# Changing an antibody Fv against a bacterial acyl-CoA thioesterase

The target, a bacterial acyl-CoA thioesterase: MMDNNSNSYVTIELPVQWGDMDAAQHVNNTVYLRWIESARIQMFRKMQEGKLEFGKIIPILAWQDCKYIFPVTFPDQVIITVDVIELLEDRILCEGKIHSKKHERIVAISKTLLVAFDREESKKQQLPQKWTKSLTDFYGSSILK

The starting Fv: VH: QVQLQQPGTDLVKPGASVKLSCKASGYLVHIYAVHWVKQRPGQGLEWIGNIWLISGDTNQNEKFKNKATLTVDKSSSTAYMHLSSLTSEDSAVYYCAIRAQEILYWGQGTTLTVSS VL: DIVMTQSQKFMSTSVGDRVSVTCKASQNVGNFLAWYQQKPGQSPKALIYSATKRHSGVPDRFTGSGSGTDFTLTISDVQSEDLTEYFCEQYDSLPLTFGGGTKLEIK

Modelled complex:
């Protein structure tokens, strides 16, 4: 029996816009990545206790993938979840999932690797303790490898 | 797996109202809609409507717009259906259900009896 | 509303037989069609989704076929526990609509 509080770290809901569709009459693949980005920004806001402004350590996107499972069309609304699936001292691997409300199914899964970068010293760096604390408080200390 | 919990029975008088509950649990349950379905004895299944647990947004069968009102308590992932002005036509089993990855998972149903 | 019709309300069969339950939609629902089994006093249980896909744990004697408007649930090698009621459902559009049901009875 699962706990009623088995929530993702971040969940957002966004409307699908008519203009998100391309000539093939489906939402363009690049829009899916924009939806994932919107949820990822809320992840950083949560890690920073509501503040989005970054200090000298910023997250740099090292790579991202997206598996497109089912086409989305207007009108619809999408629910996007983001969770951390691997946490290291200097990087976060997160997984985003997009769910269509109209079709009641997952339509895409995306993985994103974020690396801590010191923009003042121009080099890779350890993740801020504020970020890792927020993640370990949510997932438990074992998430950190 | 998604799980749904409903009370088993309720007996009410004509003209009264009743509020039926459906507690949902499971992985990412908050992103799903709870569907409500009516089944009269020896009859088929009728979709009443649904409600999204994350937002409280509803879609409702026009046939039931003046009979049923759907609400949600987001913190407990519990959906409610309020049935008003009860008559014998409202005596039925009422199921809640969640569709996850195209599969509809059903609660055990609440048997409502409207009798004078 | 999309009307789902199961033209036979009752079908007689014997253990070991092959039986087919039909379901017709009043308009094209693509593959958004599910089949349910319902035993007396129990909630419906999913057998088939997406017209042809078996839900996990469903015996392979249950096969769904068809698309668009004409759908069939086939039970090969009927078992005594299969002598119960079967419903189709379209979930292509709201309102969700269900067939009237077909009850399999012993011949």
């Amino acid at each position: 029996m699962m706990d009623n509080n088995s929530n993702s770290y971040v969940t957002i809901e966004l409307p699908v816009q008519w203009g998100d569709m391309d000539a093939a009459q489906h939402v363009n693949n690049t829009v899916y990545l924009r939806w994932i980005e919107s949820a990822r920004i809320q992840m950083f806001r949560k890690m920073q206790e509501g503040k989005l402004e970054f200090g000298k350590i910023i997250p740099i996107l090292a790579w991202q993938d997206c598996k497109y499972i089912f086409p989305v069309t207007f009108p619809d609304q999408v629910i996007i979840t983001v969770d951390v699936i691997e946490l290291l001292e200097d990087r976060i691997l997160c997984e985003g999932k997009i769910h269509s409300k109209k079709h009641e199914r997952i339509v895409a899964i995306s993985k994103t690797l974020l690396v801590a970068f010191d923009r003042e010293e121009s080099k890779k760096q350890q993740l801020p303790q504020k970020w890792t604390k927020s993640l370990t408080d949510f997932y438990g200390s074992s998430i950190l490898k | 797996q998604v799980q749904l919990q409903q009370p088993g029975t309720d007996l009410v008088k004509p003209g009264a109202s009743v509020k039926l509950s459906c507690k949902a649990s499971g992985y990412l349950v908050h992103i799903y809609a709870v569907h409500w379905v009516k089944q009269r004895p020896g009859q088929g299944l009728e979709w009443i409507g649904n409600i999204w647990l994350i937002s409280g947004d509803t879609n409702q069968n026009e046939k039931f717009k003046n009979k049923a009102t759907l609400t949600v308590d987001k913190s407990s992932s519990t959906a409610y259906m309020h049935l008003s002005s009860l008559t014998s036509e409202d005596s039925a089993v009422y199921y809640c259900a969640i569709r996850a990855q195209e599969i509809l998972y059903w609660g055990q149903g609440t048997t409502l009896t409207v009798s004078s | 509303d999309i009307v789902m019709t199961q033209s036979q309300k009752f079908m007689s069969t014997s253990v070991g037989d092959r039986v087919s339950v039909t379901c017709k939609a009043s308009q094209n629902v693509g593959n958004f069609l599910a089949w349910y089994q319902q035993k007396p006093g129990q909630s419906p249980k999913a057998l088939i989704y997406s017209a042809t896909k078996r839900h996990s744990g469903v015996p392979d004697r249950f096969t769904g076929s068809g698309s668009g408007t004409d759908f069939t649930l086939t039970i090969s090698d009927v078992q005594s526990e299969d002598l119960t009621e079967y419903f189709c459902e379209q979930y292509d559009s709201l309102p969700l609509t269900f067939g009237g049901g077909t009850k399999l009875e012993i011949k």

All structures and outcomes here were computed, with no experimental confirmation. Numbering is sequential along each chain, and VH or VL marks binder residues.

The site spanned target strands bearing T11, I79, H99 and E104 to I106, and loops around N7 and K101. Initially, VH H30 hydrogen-bonded to target N7 and T11, while VH I31, W52 and I54 covered target I79. VH D57, R99 and E102 formed salt bridges with target K101, E104 and R105, respectively.

## Round 1

For VH L to E at position 28 and V to I at position 34, the predicted verdict was a roughly equivalent binder, so the parent sequence stayed. VH E28 gained hydrogen bonds to target S6 and S8 but approached the like-charged D83, perhaps cancelling the benefit. Neither residue at VH 34 made steady contact.

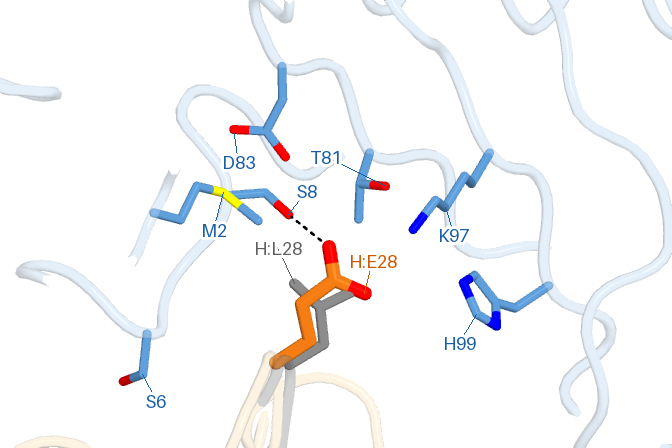
VH L to E at position 28 near target S6, S8 and D83, with the old side chain gray, the new orange and target residues blue. Each close-up shows one of several predicted models, with close polar atoms joined by dashes; the text follows the consensus of the predictions, so the two can differ.

## Round 2

Carrying VH Y to V at position 27 and Q to Y at position 101, the binder was predicted to attach less firmly. VH Y101 still lay against target I106 but lost glutamine's hydrogen bond to that backbone, a plausible cost. VH V27 gave up a glancing contact with target K97.

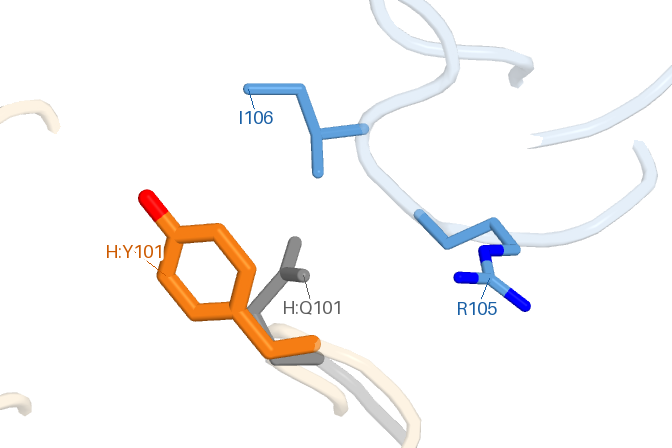
VH Q to Y at position 101, with target R105 and I106.

## Round 3

Once VH took Y to F at position 27, I to M at 31, H to N at 35 and S to D at 55, predicted binding became far weaker. No reliable pose emerged to explain why. Previously, VH I31 had rested on target I79 and H99, and VH H35 had hydrogen-bonded to target E104.

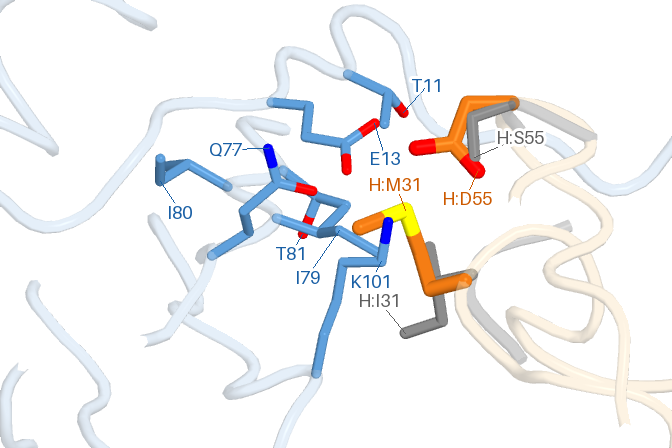
VH I to M at position 31 and S to D at 55, overlaid on the parent's pose near target E13, I79 and K101.

## Round 4

For VH D to G at position 57 and R to L at position 99, the computed verdict was an impaired binder. The salt bridges to target K101 and E104 vanished, as did VH Q101's hold on target I106. Leucine still touched target E104, but a hydrocarbon cannot balance a carboxylate.

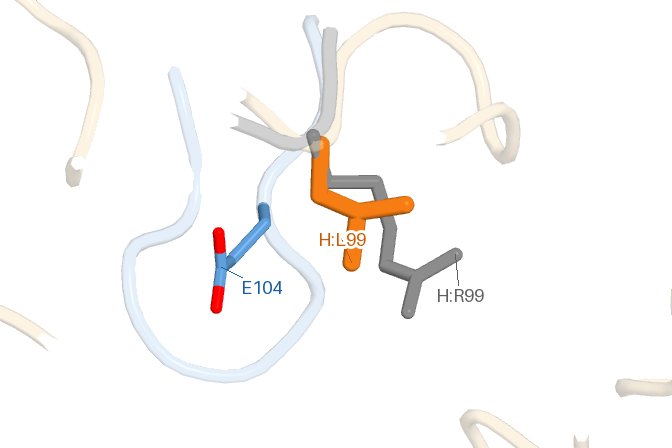
VH R to L at position 99, with target E104.

## Round 5

Carrying VH H to Y at position 30 and Q to D at position 101, the binder was expected to attach more firmly, and it became the parent sequence. VH Y30 lay against target N7 and T11, kept the T11 hydrogen bond and exchanged the one to N7 for one to the S8 backbone. VH D101 retained the bond to target I106's backbone and added a main-chain bond with target E104. Either could have helped.

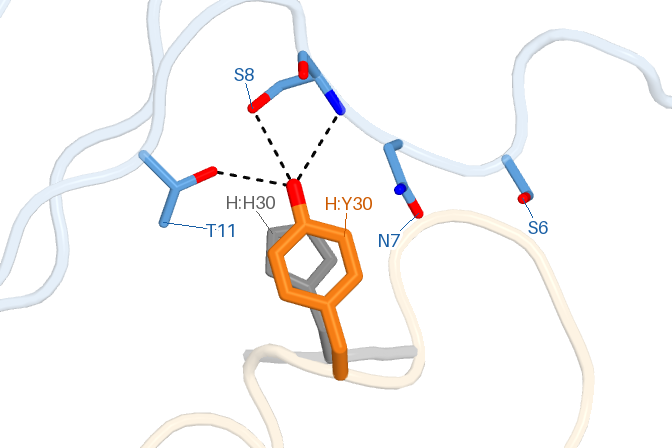
VH H to Y at position 30, with target N7, S8 and T11.

## Round 6

Once VH A to R at position 100 and E to D at position 102 were introduced, the modelled binder became tighter, and both were carried forward. The shorter VH D102 kept the salt bridge to target R105, while VH R100 only grazed target E104. VH Y27 and Y32 gained hydrogen bonds to target K97 and H99 as contacts with target S6 and N7 fell away, suggesting an indirect benefit through repositioning.

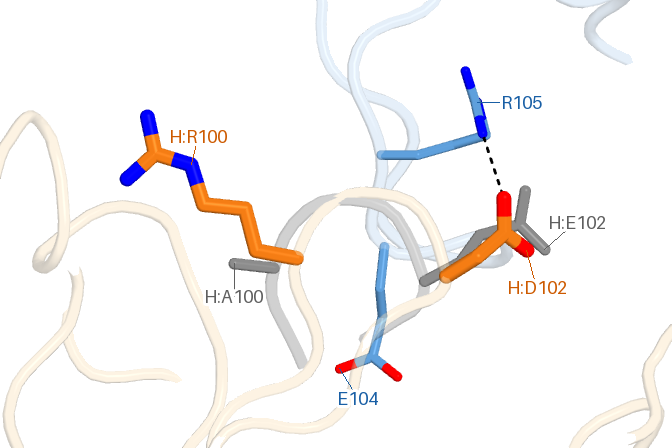
VH E to D at position 102 and A to R at 100, with target E104 and R105.

## Round 7

For VH Y to H at position 30 and I to Q at position 31, the prediction was a greatly impaired binder. Histidine merely skimmed target S6 to S8, without tyrosine's hydrogen bonds. The polar VH Q31 kept target I79 but left H99, which also lost its bond from VH Y32.

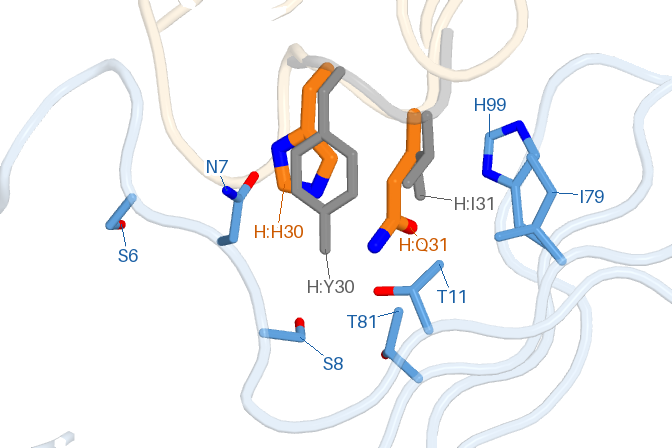
VH Y to H at position 30 and I to Q at 31, with target S8, T11, I79 and H99.

## Round 8

Carrying VH S to P at position 55 and R to E at position 99, the binder was predicted to attach far less firmly. Its placement was uncertain. An acid replacing the partner of target E104 would plausibly be repelled, though proline may also have distorted CDR-H2.

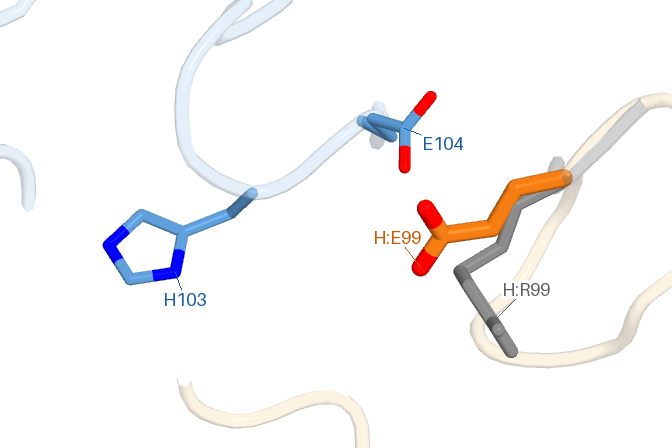
VH R to E at position 99, overlaid on the parent's pose beside target H103 and E104.

## Round 9

Once VH L to E at position 28 and Y to R at position 30 went in, computed binding weakened. VH R30 hydrogen-bonded to target N7 and T11 but missed the S8 backbone and the packing against T11. VH E28 again bonded to target S6 and S8 near the acidic D83, and VH Y27 lost its bond to target K97.

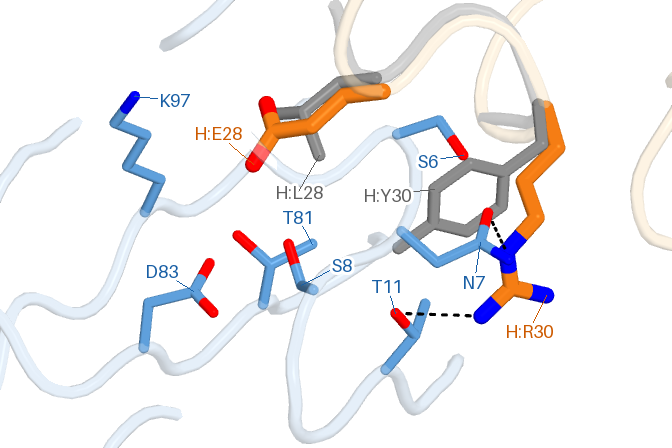
VH Y to R at position 30 and L to E at 28, with target N7, S8, T11 and D83.

## Round 10

For VH L to Q at position 28, Y to S at 32, I to N at 103 and L to Y at 104, the predicted verdict was an improved binder, now the parent sequence. VH Q28 hydrogen-bonded to target S8 without bringing a charge near D83, a possible advantage over glutamate. However, VH S32 let go of target H99, and VH 103 and 104 made no steady contact, so the contacts explain the gain only partly.

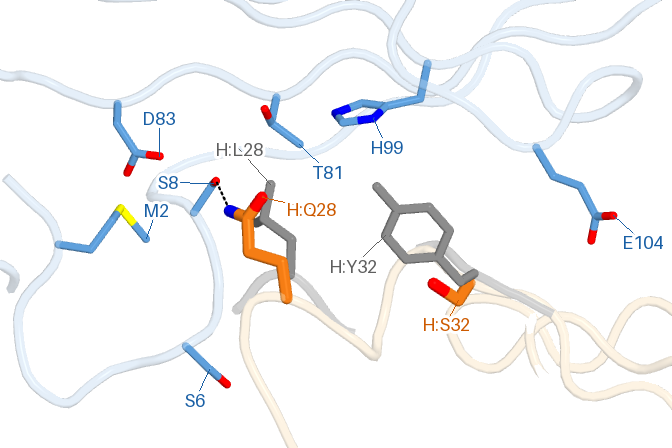
VH L to Q at position 28 and Y to S at 32, with target S8, D83 and H99.

## Round 11

Carrying VH H to N at position 35 and VL F to Q at position 32, the binder was expected to hold less firmly. The shorter asparagine lost the hydrogen bond to target E104, and VL Q32 lost a faint contact with target H103. New contacts elsewhere, with target T81 and E13, apparently did not compensate.

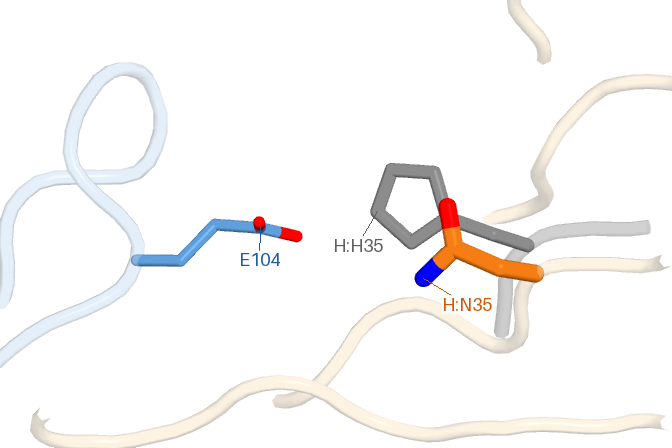
VH H to N at position 35, with target E104.

## Round 12

Once VH took Y to F at position 27, I to P at 31 and R to L at 99, with VL F to P at 32, predicted binding became far weaker. The hydrogen bond to target K97 and salt bridge to target E104 disappeared. VH P31 preserved the packing, but neighbouring Y30 lost its hydrogen bonds, perhaps because proline constrained the loop.

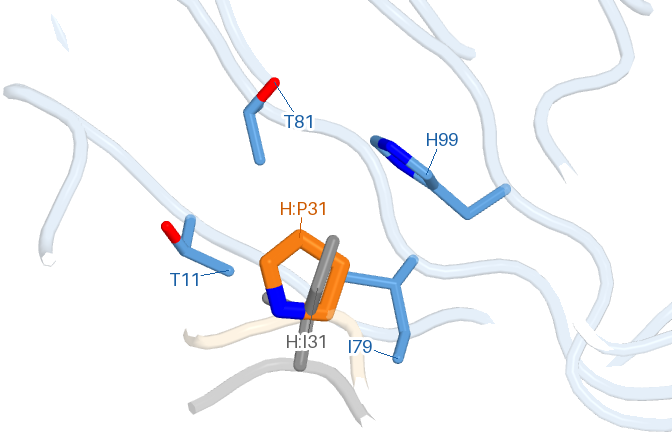
VH I to P at position 31, with target T11, I79 and H99.

## Round 13

For VH Y to R at position 30 and R to L at position 100, the computed verdict was a severely impaired binder. VH R30 held only target N7, and VH Q28 lost its bond to target S8. VH 100 remained peripheral, making the missing tyrosine the likelier cause.

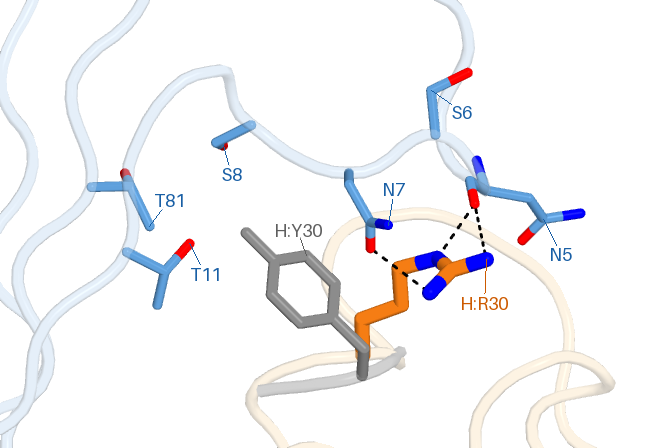
VH Y to R at position 30, with target N7, S8 and T11.

## Round 14

Carrying VH Y to F at position 30 and VL F to H at position 32, the binder was predicted to attach less firmly. VH F30 lay along target S6 to S8 and T11 but made no hydrogen bonds. That points to tyrosine's hydroxyl, although the VL change also removed a light touch on target H103.

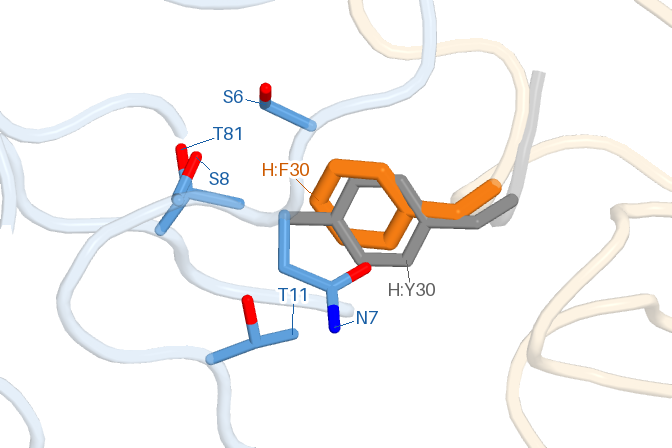
VH Y to F at position 30, with target S6, N7, S8 and T11.

## Round 15

Once VH took A to G at position 33, S to R at 55 and R to Q at 100, with VL F to W at 32, the modelled binder became weaker. VH R55 gained a salt bridge to target E13, and VL W32 settled against target F70 and H103. Losing VH Q28's bond to target S8 and VH W52's packing against target I79 may have outweighed these gains.

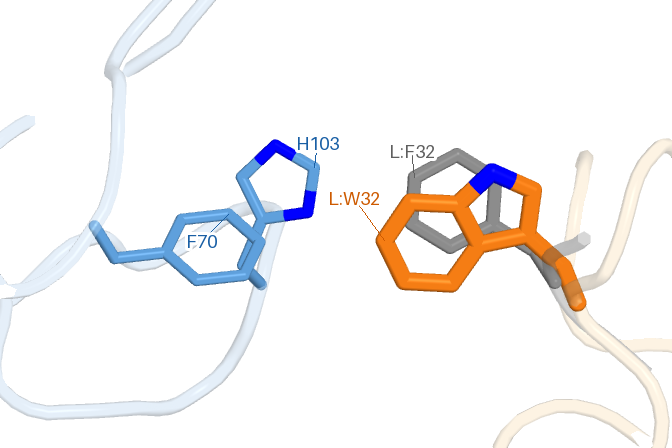
VL F to W at position 32, with target F70 and H103.

## Round 16

For VH I to V at position 31, A to V at 33, S to R at 55 and D to Q at 101, the prediction was a greatly impaired binder. VH V31 kept its packing, and VH R55 engaged target E13 and Q77. However, target E104 lost its main-chain bond with VH 101 and its packing with VH W52, while VH I54 left target T11, possibly the costlier shifts.

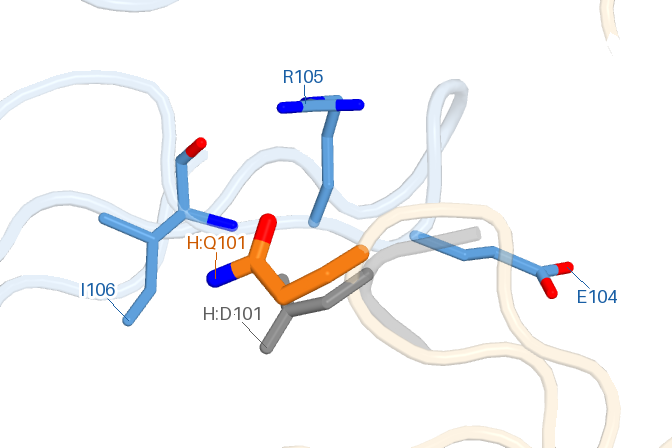
VH D to Q at position 101, with target E104, R105 and I106.

## Round 17

Carrying VH R to D at position 99 and D to R at position 101, the binder was expected to attach far less firmly. There was no trustworthy pose, but in the parent's geometry the swap would put an acid near target E104 and a base near target R105, suggesting repulsion.

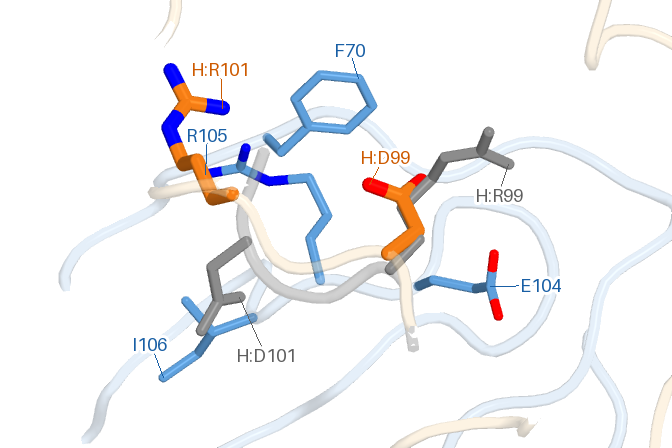
VH D to R at position 101 and R to D at 99, overlaid on the parent's pose near target E104, R105 and I106.

## The final design and what the target wants

The best design came from round 10: VH: QVQLQQPGTDLVKPGASVKLSCKASGYQVYISAVHWVKQRPGQGLEWIGNIWLISGDTNQNEKFKNKATLTVDKSSSTAYMHLSSLTSEDSAVYYCAIRRDDNYYWGQGTTLTVSS VL: DIVMTQSQKFMSTSVGDRVSVTCKASQNVGNFLAWYQQKPGQSPKALIYSATKRHSGVPDRFTGSGSGTDFTLTISDVQSEDLTEYFCEQYDSLPLTFGGGTKLEIK

It combined the changes of rounds 5, 6 and 10, and was predicted to bind far better than the start, through a confidently modelled interface.

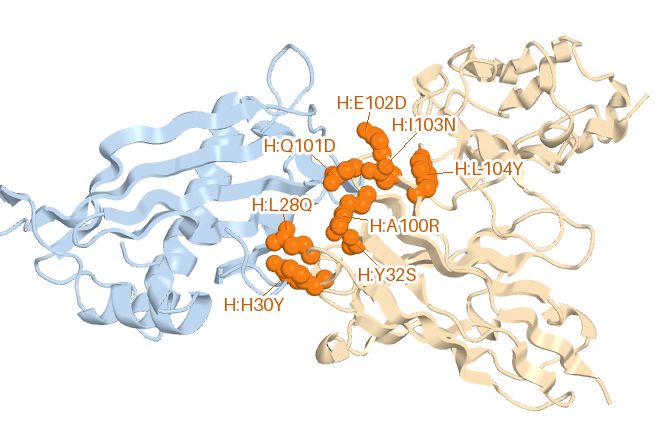
The final complex, with the target pale blue, the binder pale orange and side chains differing from the start as orange spheres.

Every round combined changes, so individual preferences remain inferences. The predictions favor an interface carried by VH, with tyrosine at 30 offering both ring and hydroxyl to target N7, S8 and T11. Around target E104 to I106, they favor VH arginine at 99, histidine at 35 and short acids at 101 and 102. Hydrophobic VH I31 and W52 cover target I79, while VH Y27, Q28 and D57 supply polar partners for target K97, S8 and K101.

They disfavor neutralizing or reversing the charge at VH 99, replacing VH Y30, or trading central contacts for new ones at target E13 and F70.